Nanobody variants against the UPF0102 protein A2672_00030

The target was A2672_00030, a UPF0102 protein from the Patescibacteria group. Its site comprised one face of a helix near the N terminus, together with a loop and strand near the C terminus.

Target sequence: MRVHNMIGERGEEIARQFLENKGYTIIECNYRTKRAEIDIIAKHKNKLVFVEVRTKHREQYGTPEETIDYKKRMRLKKNAAAYVHRKKYYGPFRIDAVCLVLDENAGLQRINHYENIVEN

Starting binder, a 122-residue nanobody: EVQLVESGGRLVRTGGSLRLSCAASGFTGSIFIMGWFRQAPGKEREVVAAIFPRDGKTFHADSVKGRFTISRDNAKNTVYLQMNSLKPEDTAVYYCAALIIEDGRNTGDLYWGQGTQVTVSS

Co-folded model of the target and the binder:
């Protein structure tokens, strides 16, 4: 069933608009190569920002934050490294998450942006 | 303190028109999404229409498409709902809602107005 939230859009599109509202410049969405899959690539305050988007329809069976475990963080780190290597980018970067909870009838219930979710 | 102040709800006849307004105040950041929900007796609250103030993109529920139009005045942090060709099934309490991102925060918080009654008579 399609979610009839405030905008009827996928979680990634909501996350993109959220980041733009916070002053981020979106470089690319749905970046996919043989070596990397990245939901959103953005720039903010002269820093490259890789953003993982996690969406749940309801929190009855867990939060979107709970899906970002150690293994996922290591995969995100590998994906970011592949990107900067491929693009020959030598500047600072970080890896963030945007977590959303959507409801079929009442729309977007919450959205949270977590900066720098992959440590050193 | 964040406040959403709704106005415009009243009794109208089937086929009539009505305009609701909602002004947001008491915050320092920006409105990410603002819109209208309604709750009819015995039913769950449902989205009617919404707008992203930054770029003006809108959404209207299928049940109101072609009849209701959401619009904005960003200078006043206000949204409007123009309701045409009203039907008895549009009878509900209409709530304004806004998801607001306060300066320096990484969270969008949802705020609600008190509701305004719209009654469409046969």
């Amino acid at each position: 069933m399609r979610v009839h939230n405030m905008i009827g859009e996928r979680g990634e599109e909501i996350a993109r608009q959220f980041l733009e509202n916070k002053g981020y410049t979106i470089i690319e969405c749905n970046y996919r190569t043989k070596r990397a899959e990245i939901d959103i690539i953005a720039k903010h305050k002269n820093k490259l920002v890789f953003v993982e988007v996690r969406t749940k329809h309801r929190e009855q069976y867990g939060t979107p934050e709970e899906t970002i475990d150690y293994k996922k963080r290591m995969r995100l780190k590998k994906n970011a490294a592949a990107y900067v290597h491929r693009k020959k980018y030598y500047g600072p970067f970080r890896i963030d998450a945007v977590c959303l909870v959507l409801d079929e009838n009442a729309g977007l219930q919450r959205i949270n942006h977590y900066e720098n979710i992959v440590e050193n | 303190e964040v406040q959403l102040v709704e106005s415009g709800g009243r009794l109208v006849r089937t086929g009539g028109s009505l305009r609701l307004s909602c002004a947001a105040s008491g915050f320092t950041g920006s409105i990410f999404i603002m819109g209208w929900f309604r709750q009819a007796p015995g039913k769950e609250r449902e989205v009617v229409a919404a707008i992203f103030p930054r770029d003006g993109k809108t959404f209207h529920a299928d049940s109101v498409k072609g009849r209701f139009t959401i619009s904005r005045d960003n200078a006043k942090n206000t949204v409007y709902l123009q309701m045409n060709s009203l039907k008895p099934e549009d009878t509900a309490v209409y709530y304004c809602a806004a998801l607001i991102i306060e300066d320096g925060r990484n969270t969008g918080d949802l705020y609600w107005g008190q509701g305004t009654q719209v009654t469409v008579s046969s």

All structures and binding outcomes described here were predicted by computer, and none was measured. Residues are numbered sequentially along each chain, without an antibody numbering scheme. Every replacement was made in the binder, on the running best, which at first was the starting design.

Trial 1 changed serine 30 to phenylalanine in CDR1 and leucine 99 to asparagine in CDR3. Ser30 had hydrogen-bonded to target Asn21, and Leu99 had rested against target Leu108 and Ile111. Predicted affinity after these replacements stood below that of the running best. The variant could not be placed reliably on the target. Losing either a small polar partner or a hydrophobic contact could have been responsible.

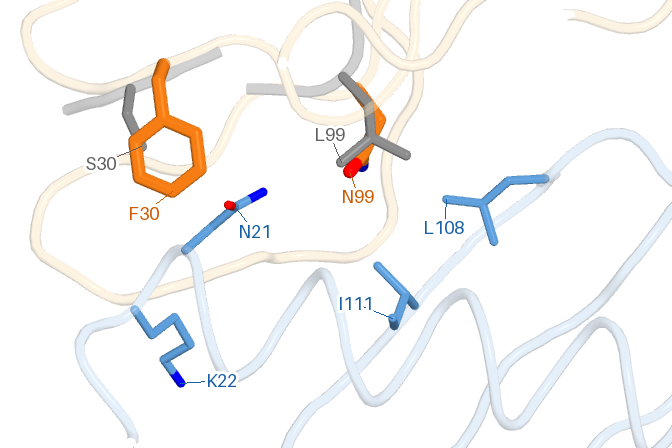
Leucine 99 to asparagine and serine 30 to phenylalanine, with old side chains in gray, new ones in orange, and target Asn21, Lys22, Leu108 and Ile111 in blue. Here and below, any dashes link polar atoms that lie close in one sampled model; the text counts only contacts that most of the models share.

Trial 2 changed isoleucine 31 to serine, at a CDR1 position with no consistent target contact. With serine introduced, the computed affinity for the target fell. The binding geometry was uncertain, and the contacts did not explain the decline.

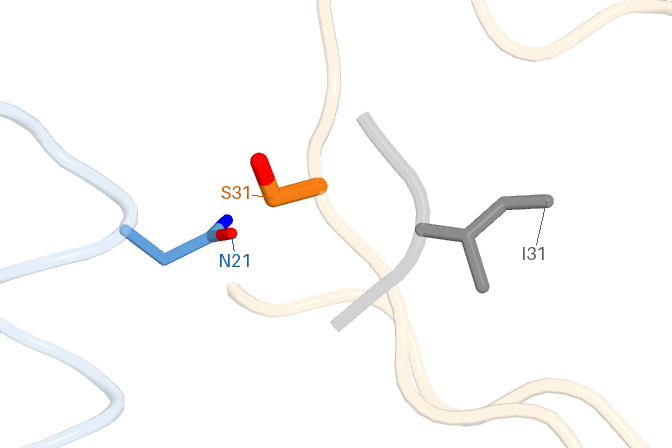
Isoleucine 31 to serine, overlaid on the earlier design's pose near target Asn21.

Trial 3 changed arginine 54 to tyrosine in CDR2. Arg54 had lain against target Glu20 and Asn21, forming a salt bridge with the glutamate. The affinity prediction was a decline from the running best. No dependable complex emerged. Tyrosine carries no positive charge, so loss of the salt bridge was a plausible cause.

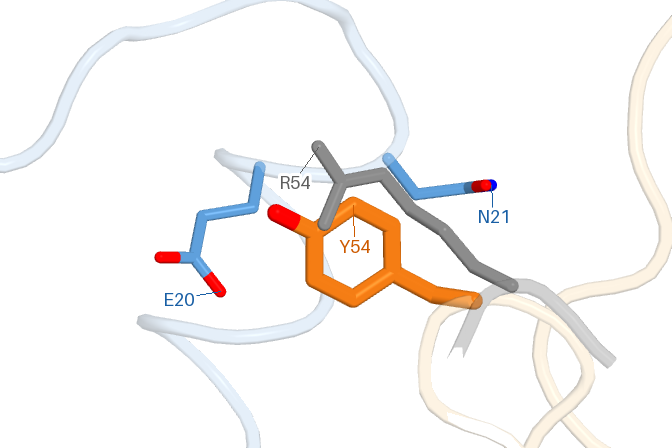
Arginine 54 to tyrosine beside target Glu20 and Asn21.

Trial 4 paired arginine 54 to tyrosine with glycine 108 to phenylalanine in CDR3. Arg54 had contacted target Glu20 and Asn21, while Gly108 had shared a backbone hydrogen bond with target Ile111. In the prediction, this mutant looked like a step backward. Its placement was unresolved, and since tyrosine alone had already been unfavorable, the phenylalanine's effect remained unclear.

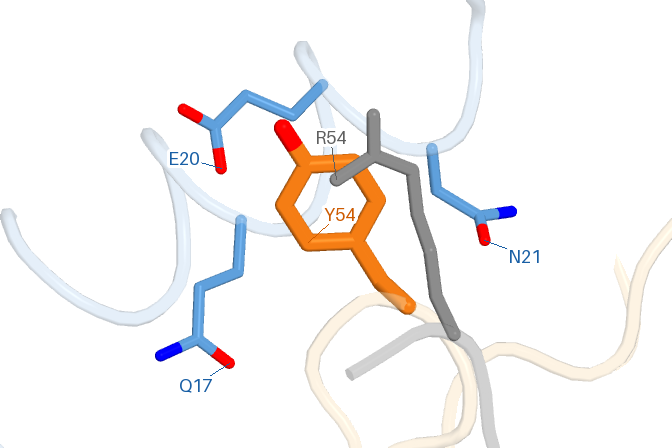
Arginine 54 to tyrosine, overlaid on the earlier pose with target Gln17, Glu20 and Asn21.

Trial 5 changed isoleucine 33 to glutamine and glycine 35 to asparagine in CDR1, and asparagine 106 to threonine in CDR3. Ile33 had grazed target Leu108, and Gly35 had lacked a regular partner. Asn106 had hydrogen-bonded to target Lys22 and lain against target His113, with which it also paired backbone to backbone. Modelled affinity afterward stood far below that of the running best. No reliable arrangement was found. Disturbing the Asn106 bonds or crowding the space at position 35 may have contributed.

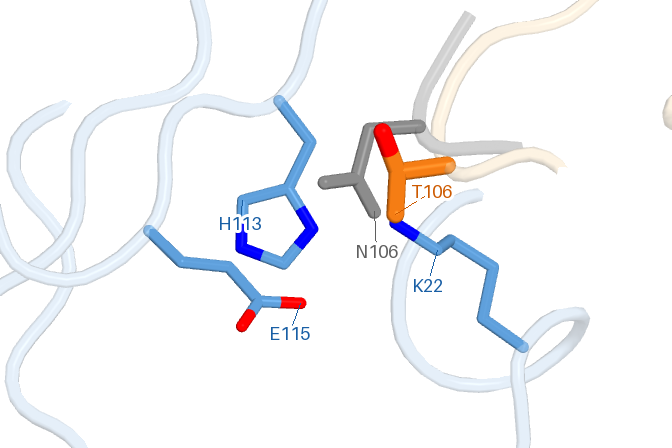
Asparagine 106 to threonine, overlaid on the earlier pose with target Lys22, His113 and Glu115.

Trial 6 changed phenylalanine 32 to leucine in CDR1 and arginine 54 to alanine. Phe32 had covered Ile14, Gln17, Phe18 and Asn21 on the target helix, and Arg54 had paired with target Glu20. With both introduced, predicted affinity fell. The new contacts could not be established, but removal of the positive charge at position 54 was again a likely factor.

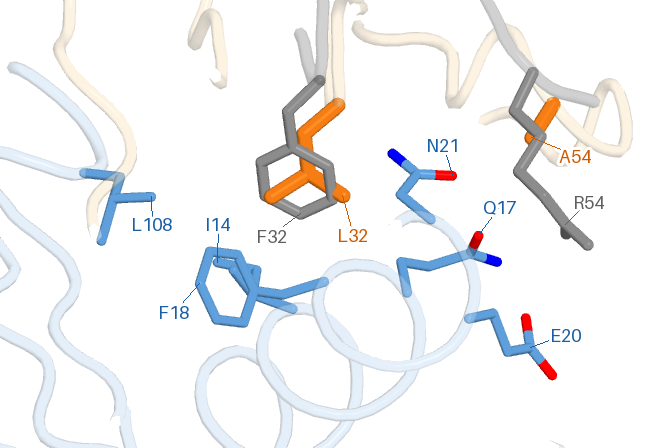
Phenylalanine 32 to leucine and arginine 54 to alanine, with target Ile14, Gln17, Phe18, Glu20 and Asn21.

Trial 7 changed only asparagine 106 to tyrosine, at the position that had engaged target Lys22 and His113. The computed result was a decline in affinity from the running best. The variant had no well-defined pose. The large ring probably could not reproduce asparagine's compact hydrogen-bonding geometry.

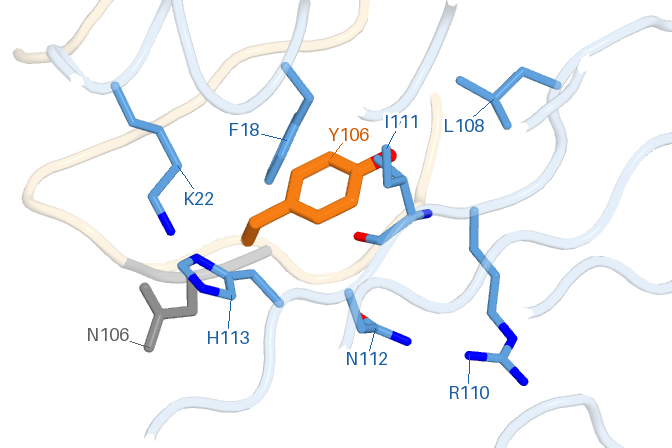
Asparagine 106 to tyrosine, overlaid on the earlier pose with target residues including Phe18, Lys22, Asn112 and His113.

Trial 8 changed asparagine 106 to leucine and threonine 107 to phenylalanine. Asn106 had bonded to target Lys22 and His113, and Thr107 to target Asn112. As modelled, the double mutant looked like a setback. Its position on the target stayed uncertain. Neither new side chain can make conventional hydrogen bonds, which may have mattered beside these polar residues.

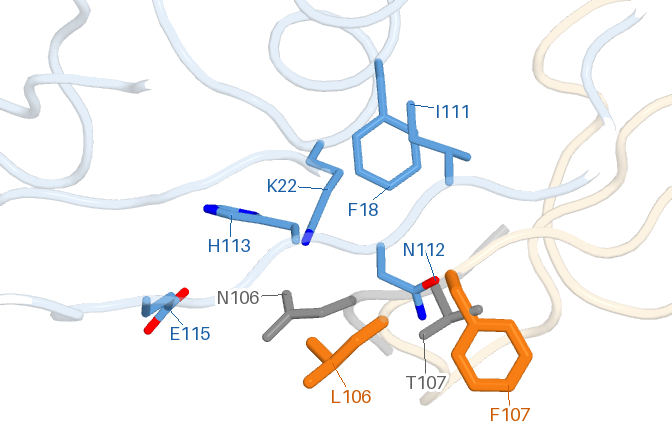
Asparagine 106 to leucine and threonine 107 to phenylalanine near target Lys22, Ile111, Asn112 and His113.

Trial 9 changed glycine 108 to alanine, where the binder's backbone had bonded to that of target Ile111. Predicted affinity after this replacement stood far above that of the running best, and the alanine was carried forward. Ala108 lightly touched target Phe18 and Ile111, while the backbone bond and binder Leu99's contact with target Ile111 were no longer seen. These contacts hardly explained so large a gain. The methyl group may have stiffened CDR3 or filled a small hydrophobic gap.

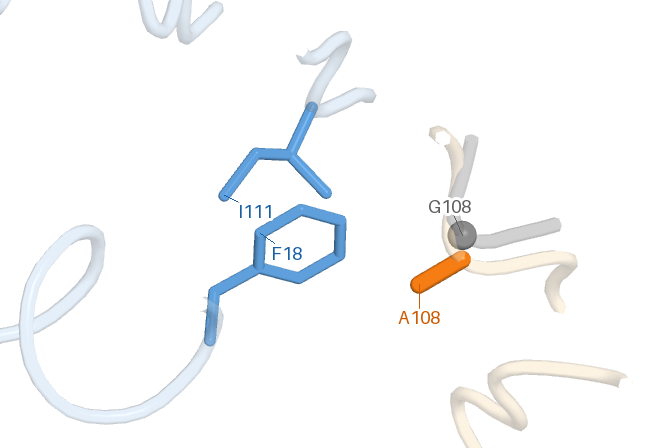
Glycine 108 to alanine beside target Phe18 and Ile111.

Trial 10 changed phenylalanine 32 to leucine, leucine 99 to arginine and, also in CDR3, arginine 105 to serine. In the running best, Phe32 had contacted target Ile14, Gln17 and Phe18, Leu99 had met target Leu108, and Arg105 had brushed target Lys22. With the three introduced, computed affinity rose, and all were kept.

Leu32 retained the contacts with target Gln17 and Phe18. Arg99 lay along target Leu108 and Gln109 and hydrogen-bonded to their backbone, while the backbone of Ser105 bonded to target Lys22. Elsewhere in the binder, Asp55 gained a salt bridge to target Arg16, Ala108 settled against target Phe18, and Thr107 lost its packing against target Asn112. The added bonds and the removal of a positive charge near the lysine may have helped, though no replacement could be credited alone.

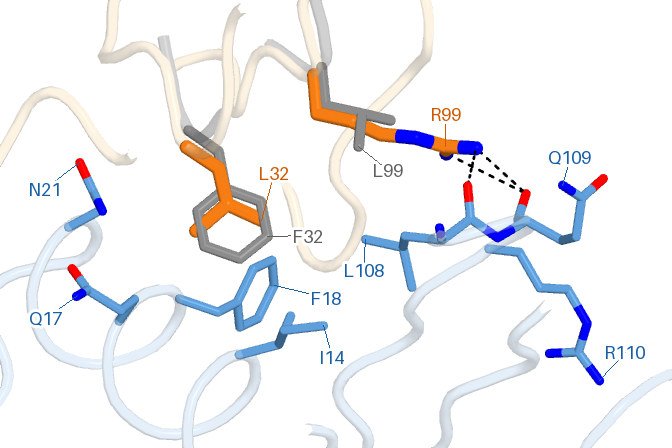
Phenylalanine 32 to leucine and leucine 99 to arginine, with target Ile14, Gln17, Phe18, Leu108 and Gln109.

Trial 11 changed phenylalanine 59 to tyrosine in CDR2, arginine 99 to aspartate and serine 105 to tryptophan. Phe59 had leaned on target Met6, Arg99 had bonded to the backbone of target Leu108 and Gln109, and Ser105 to target Lys22. The affinity prediction was a steep decline from the running best. No trustworthy pose resulted. Aspartate cannot donate hydrogen bonds as arginine does, which offered one explanation, and tryptophan's bulk offered another.

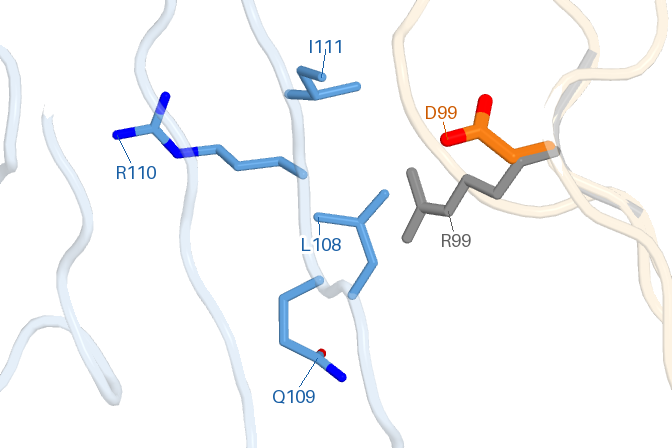
Arginine 99 to aspartate, overlaid on the earlier pose with target Leu108, Gln109, Arg110 and Ile111.

Trial 12 changed phenylalanine 59 to leucine, arginine 99 to phenylalanine and asparagine 106 to valine. Their target partners had been Met6 for the first, Leu108 and Gln109 for the second, and Lys22 and His113 for the third. In the prediction, this mutant looked like a large step backward.

Leu59 only skimmed target Arg10. Phe99 kept the packing but lost the hydrogen bonds, and Val106 kept only the backbone bond to target His113. Binder Ile33 gained contact with target Ile14, and binder Lys57 was no longer close to the like charge of target Arg16, but binder Ser30 lost its bond to target Asn21. Hydrophobic contact apparently did not make up for the missing hydrogen bonds.

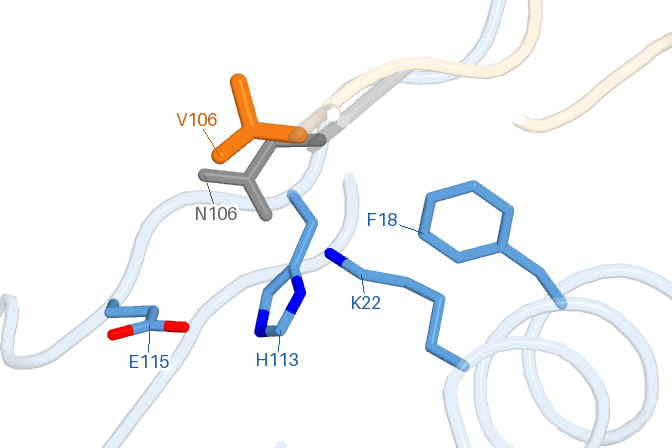
Asparagine 106 to valine among target Phe18, Lys22, His113 and Glu115.

Trial 13 changed alanine 108 to tyrosine. The alanine had sat against target Phe18. Computed affinity after the replacement stood far below that of the running best. The complex could not be modelled with confidence. A space suited to a methyl group probably could not hold an aromatic ring, a reading compatible with the phenylalanine in trial 4.

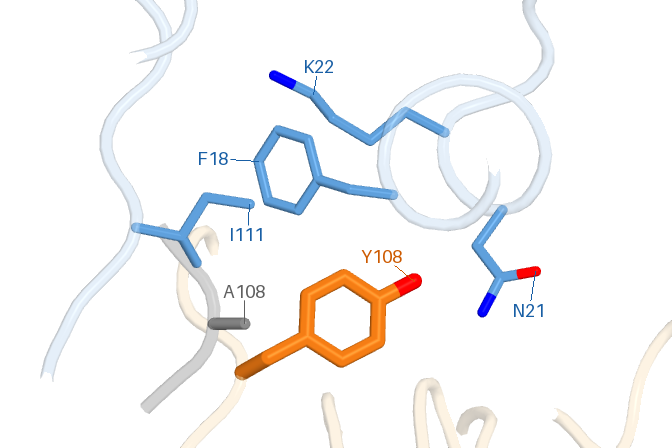
Alanine 108 to tyrosine with target Phe18, Asn21, Lys22 and Ile111.

Trial 14 changed arginine 54 to lysine and lysine 57 to alanine, both in CDR2. Arg54 had rested on target Glu20, while Lys57 had formed a salt bridge with target Glu13 and sat near the positive target Arg16. With the pair introduced, predicted affinity fell sharply. The new geometry was unresolved. Losing the salt bridge may have outweighed any relief from repulsion, and lysine may have been a poor substitute for the longer arginine.

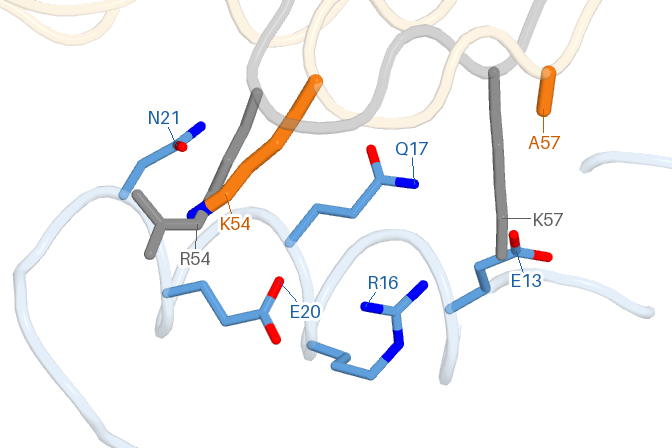
Arginine 54 to lysine and lysine 57 to alanine near target Glu13, Arg16 and Glu20.

Trial 15 changed leucine 32 to asparagine, proline 53 to serine in CDR2, and phenylalanine 59 to tryptophan. Leu32 had contacted target Gln17 and Phe18, Pro53 had made no lasting contact, and Phe59 had met target Met6. The computed result was a large decline in affinity from the running best. No convincing placement emerged. A polar group against the target's aromatic ring, a looser CDR2 or added bulk at position 59 could each have contributed.

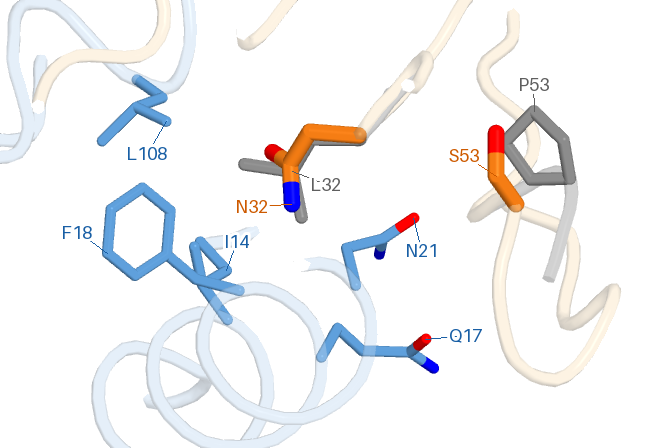
Leucine 32 to asparagine and proline 53 to serine, overlaid on the earlier pose with target Ile14, Gln17, Phe18 and Asn21.

Trial 16 changed arginine 99 to histidine and threonine 107 to leucine. Arg99 had lain along and bonded to target Leu108 and Gln109, and Thr107 had made glancing contact with target Phe18, Ile111 and Asn112. As modelled, this mutant looked like an improvement, and both replacements were kept. His99 retained the packing and the bond to the backbone of target Leu108, and Leu107 made the same light contacts as threonine. Binder Ile33 gained contact with target Ile14, and framework Val47 with target Asn105, while binder Ala108 eased off target Phe18. The binder may have seated itself better, but the two replacements' effects could not be separated.

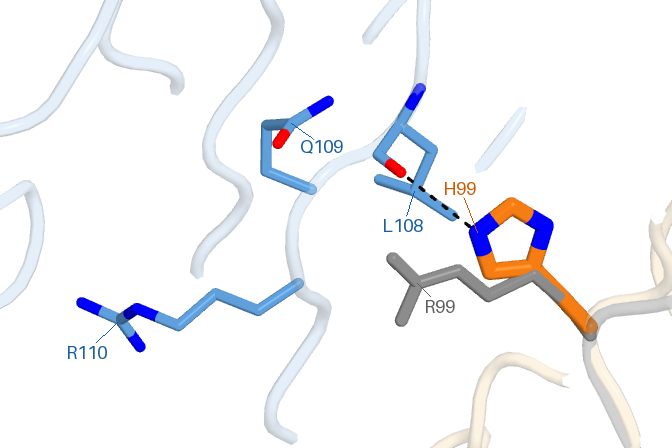
Arginine 99 to histidine beside target Leu108, Gln109 and Arg110.

The trial 16 design was the best overall, with a confidently modelled interface and predicted binding far better than the start's. It differed from the start by carrying Leu32, His99, Ser105, Leu107 and Ala108.

Final sequence: EVQLVESGGRLVRTGGSLRLSCAASGFTGSILIMGWFRQAPGKEREVVAAIFPRDGKTFHADSVKGRFTISRDNAKNTVYLQMNSLKPEDTAVYYCAAHIIEDGSNLADLYWGQGTQVTVSS

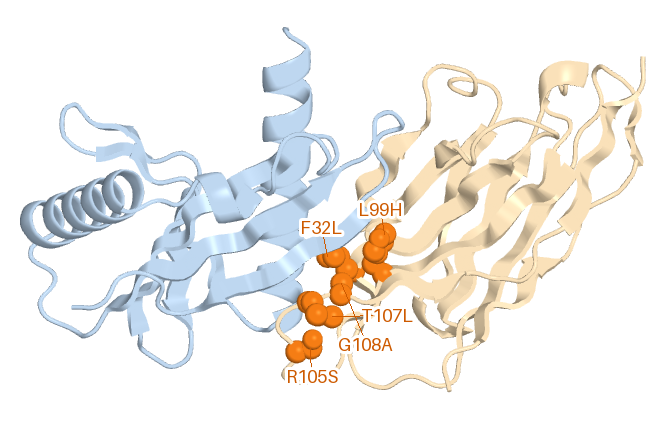
The whole final complex, with the target in pale blue, the binder in pale orange and side chains that differ from the start as orange spheres.

Along the target helix, the predictions favored a hydrophobic center with polar edges. Binder Leu32, Ile33, Phe52 and Ile101 covered the patch around target Ile14 and Phe18, and binder Ser30 bonded to target Asn21. Binder Arg54, Asp55 and Lys57 matched the opposite charges of target Glu20, Arg16 and Glu13, respectively.

In CDR3, the clearest predicted preference was for a small alanine at position 108. The favored designs also had a hydrogen-bond donor at 99, histidine or arginine, that could reach the backbone of target Leu108. They placed serine at 105 beside target Lys22 and kept asparagine at 106 to bond with target Lys22 and His113.

The predictions argued against aromatic bulk at binder positions 106 and 108, against giving up Arg54, and against serine in place of Ile31. More tentatively, because these came only in combination, they disfavored asparagine at 32, removal of Lys57, and asparagine, aspartate or phenylalanine at 99.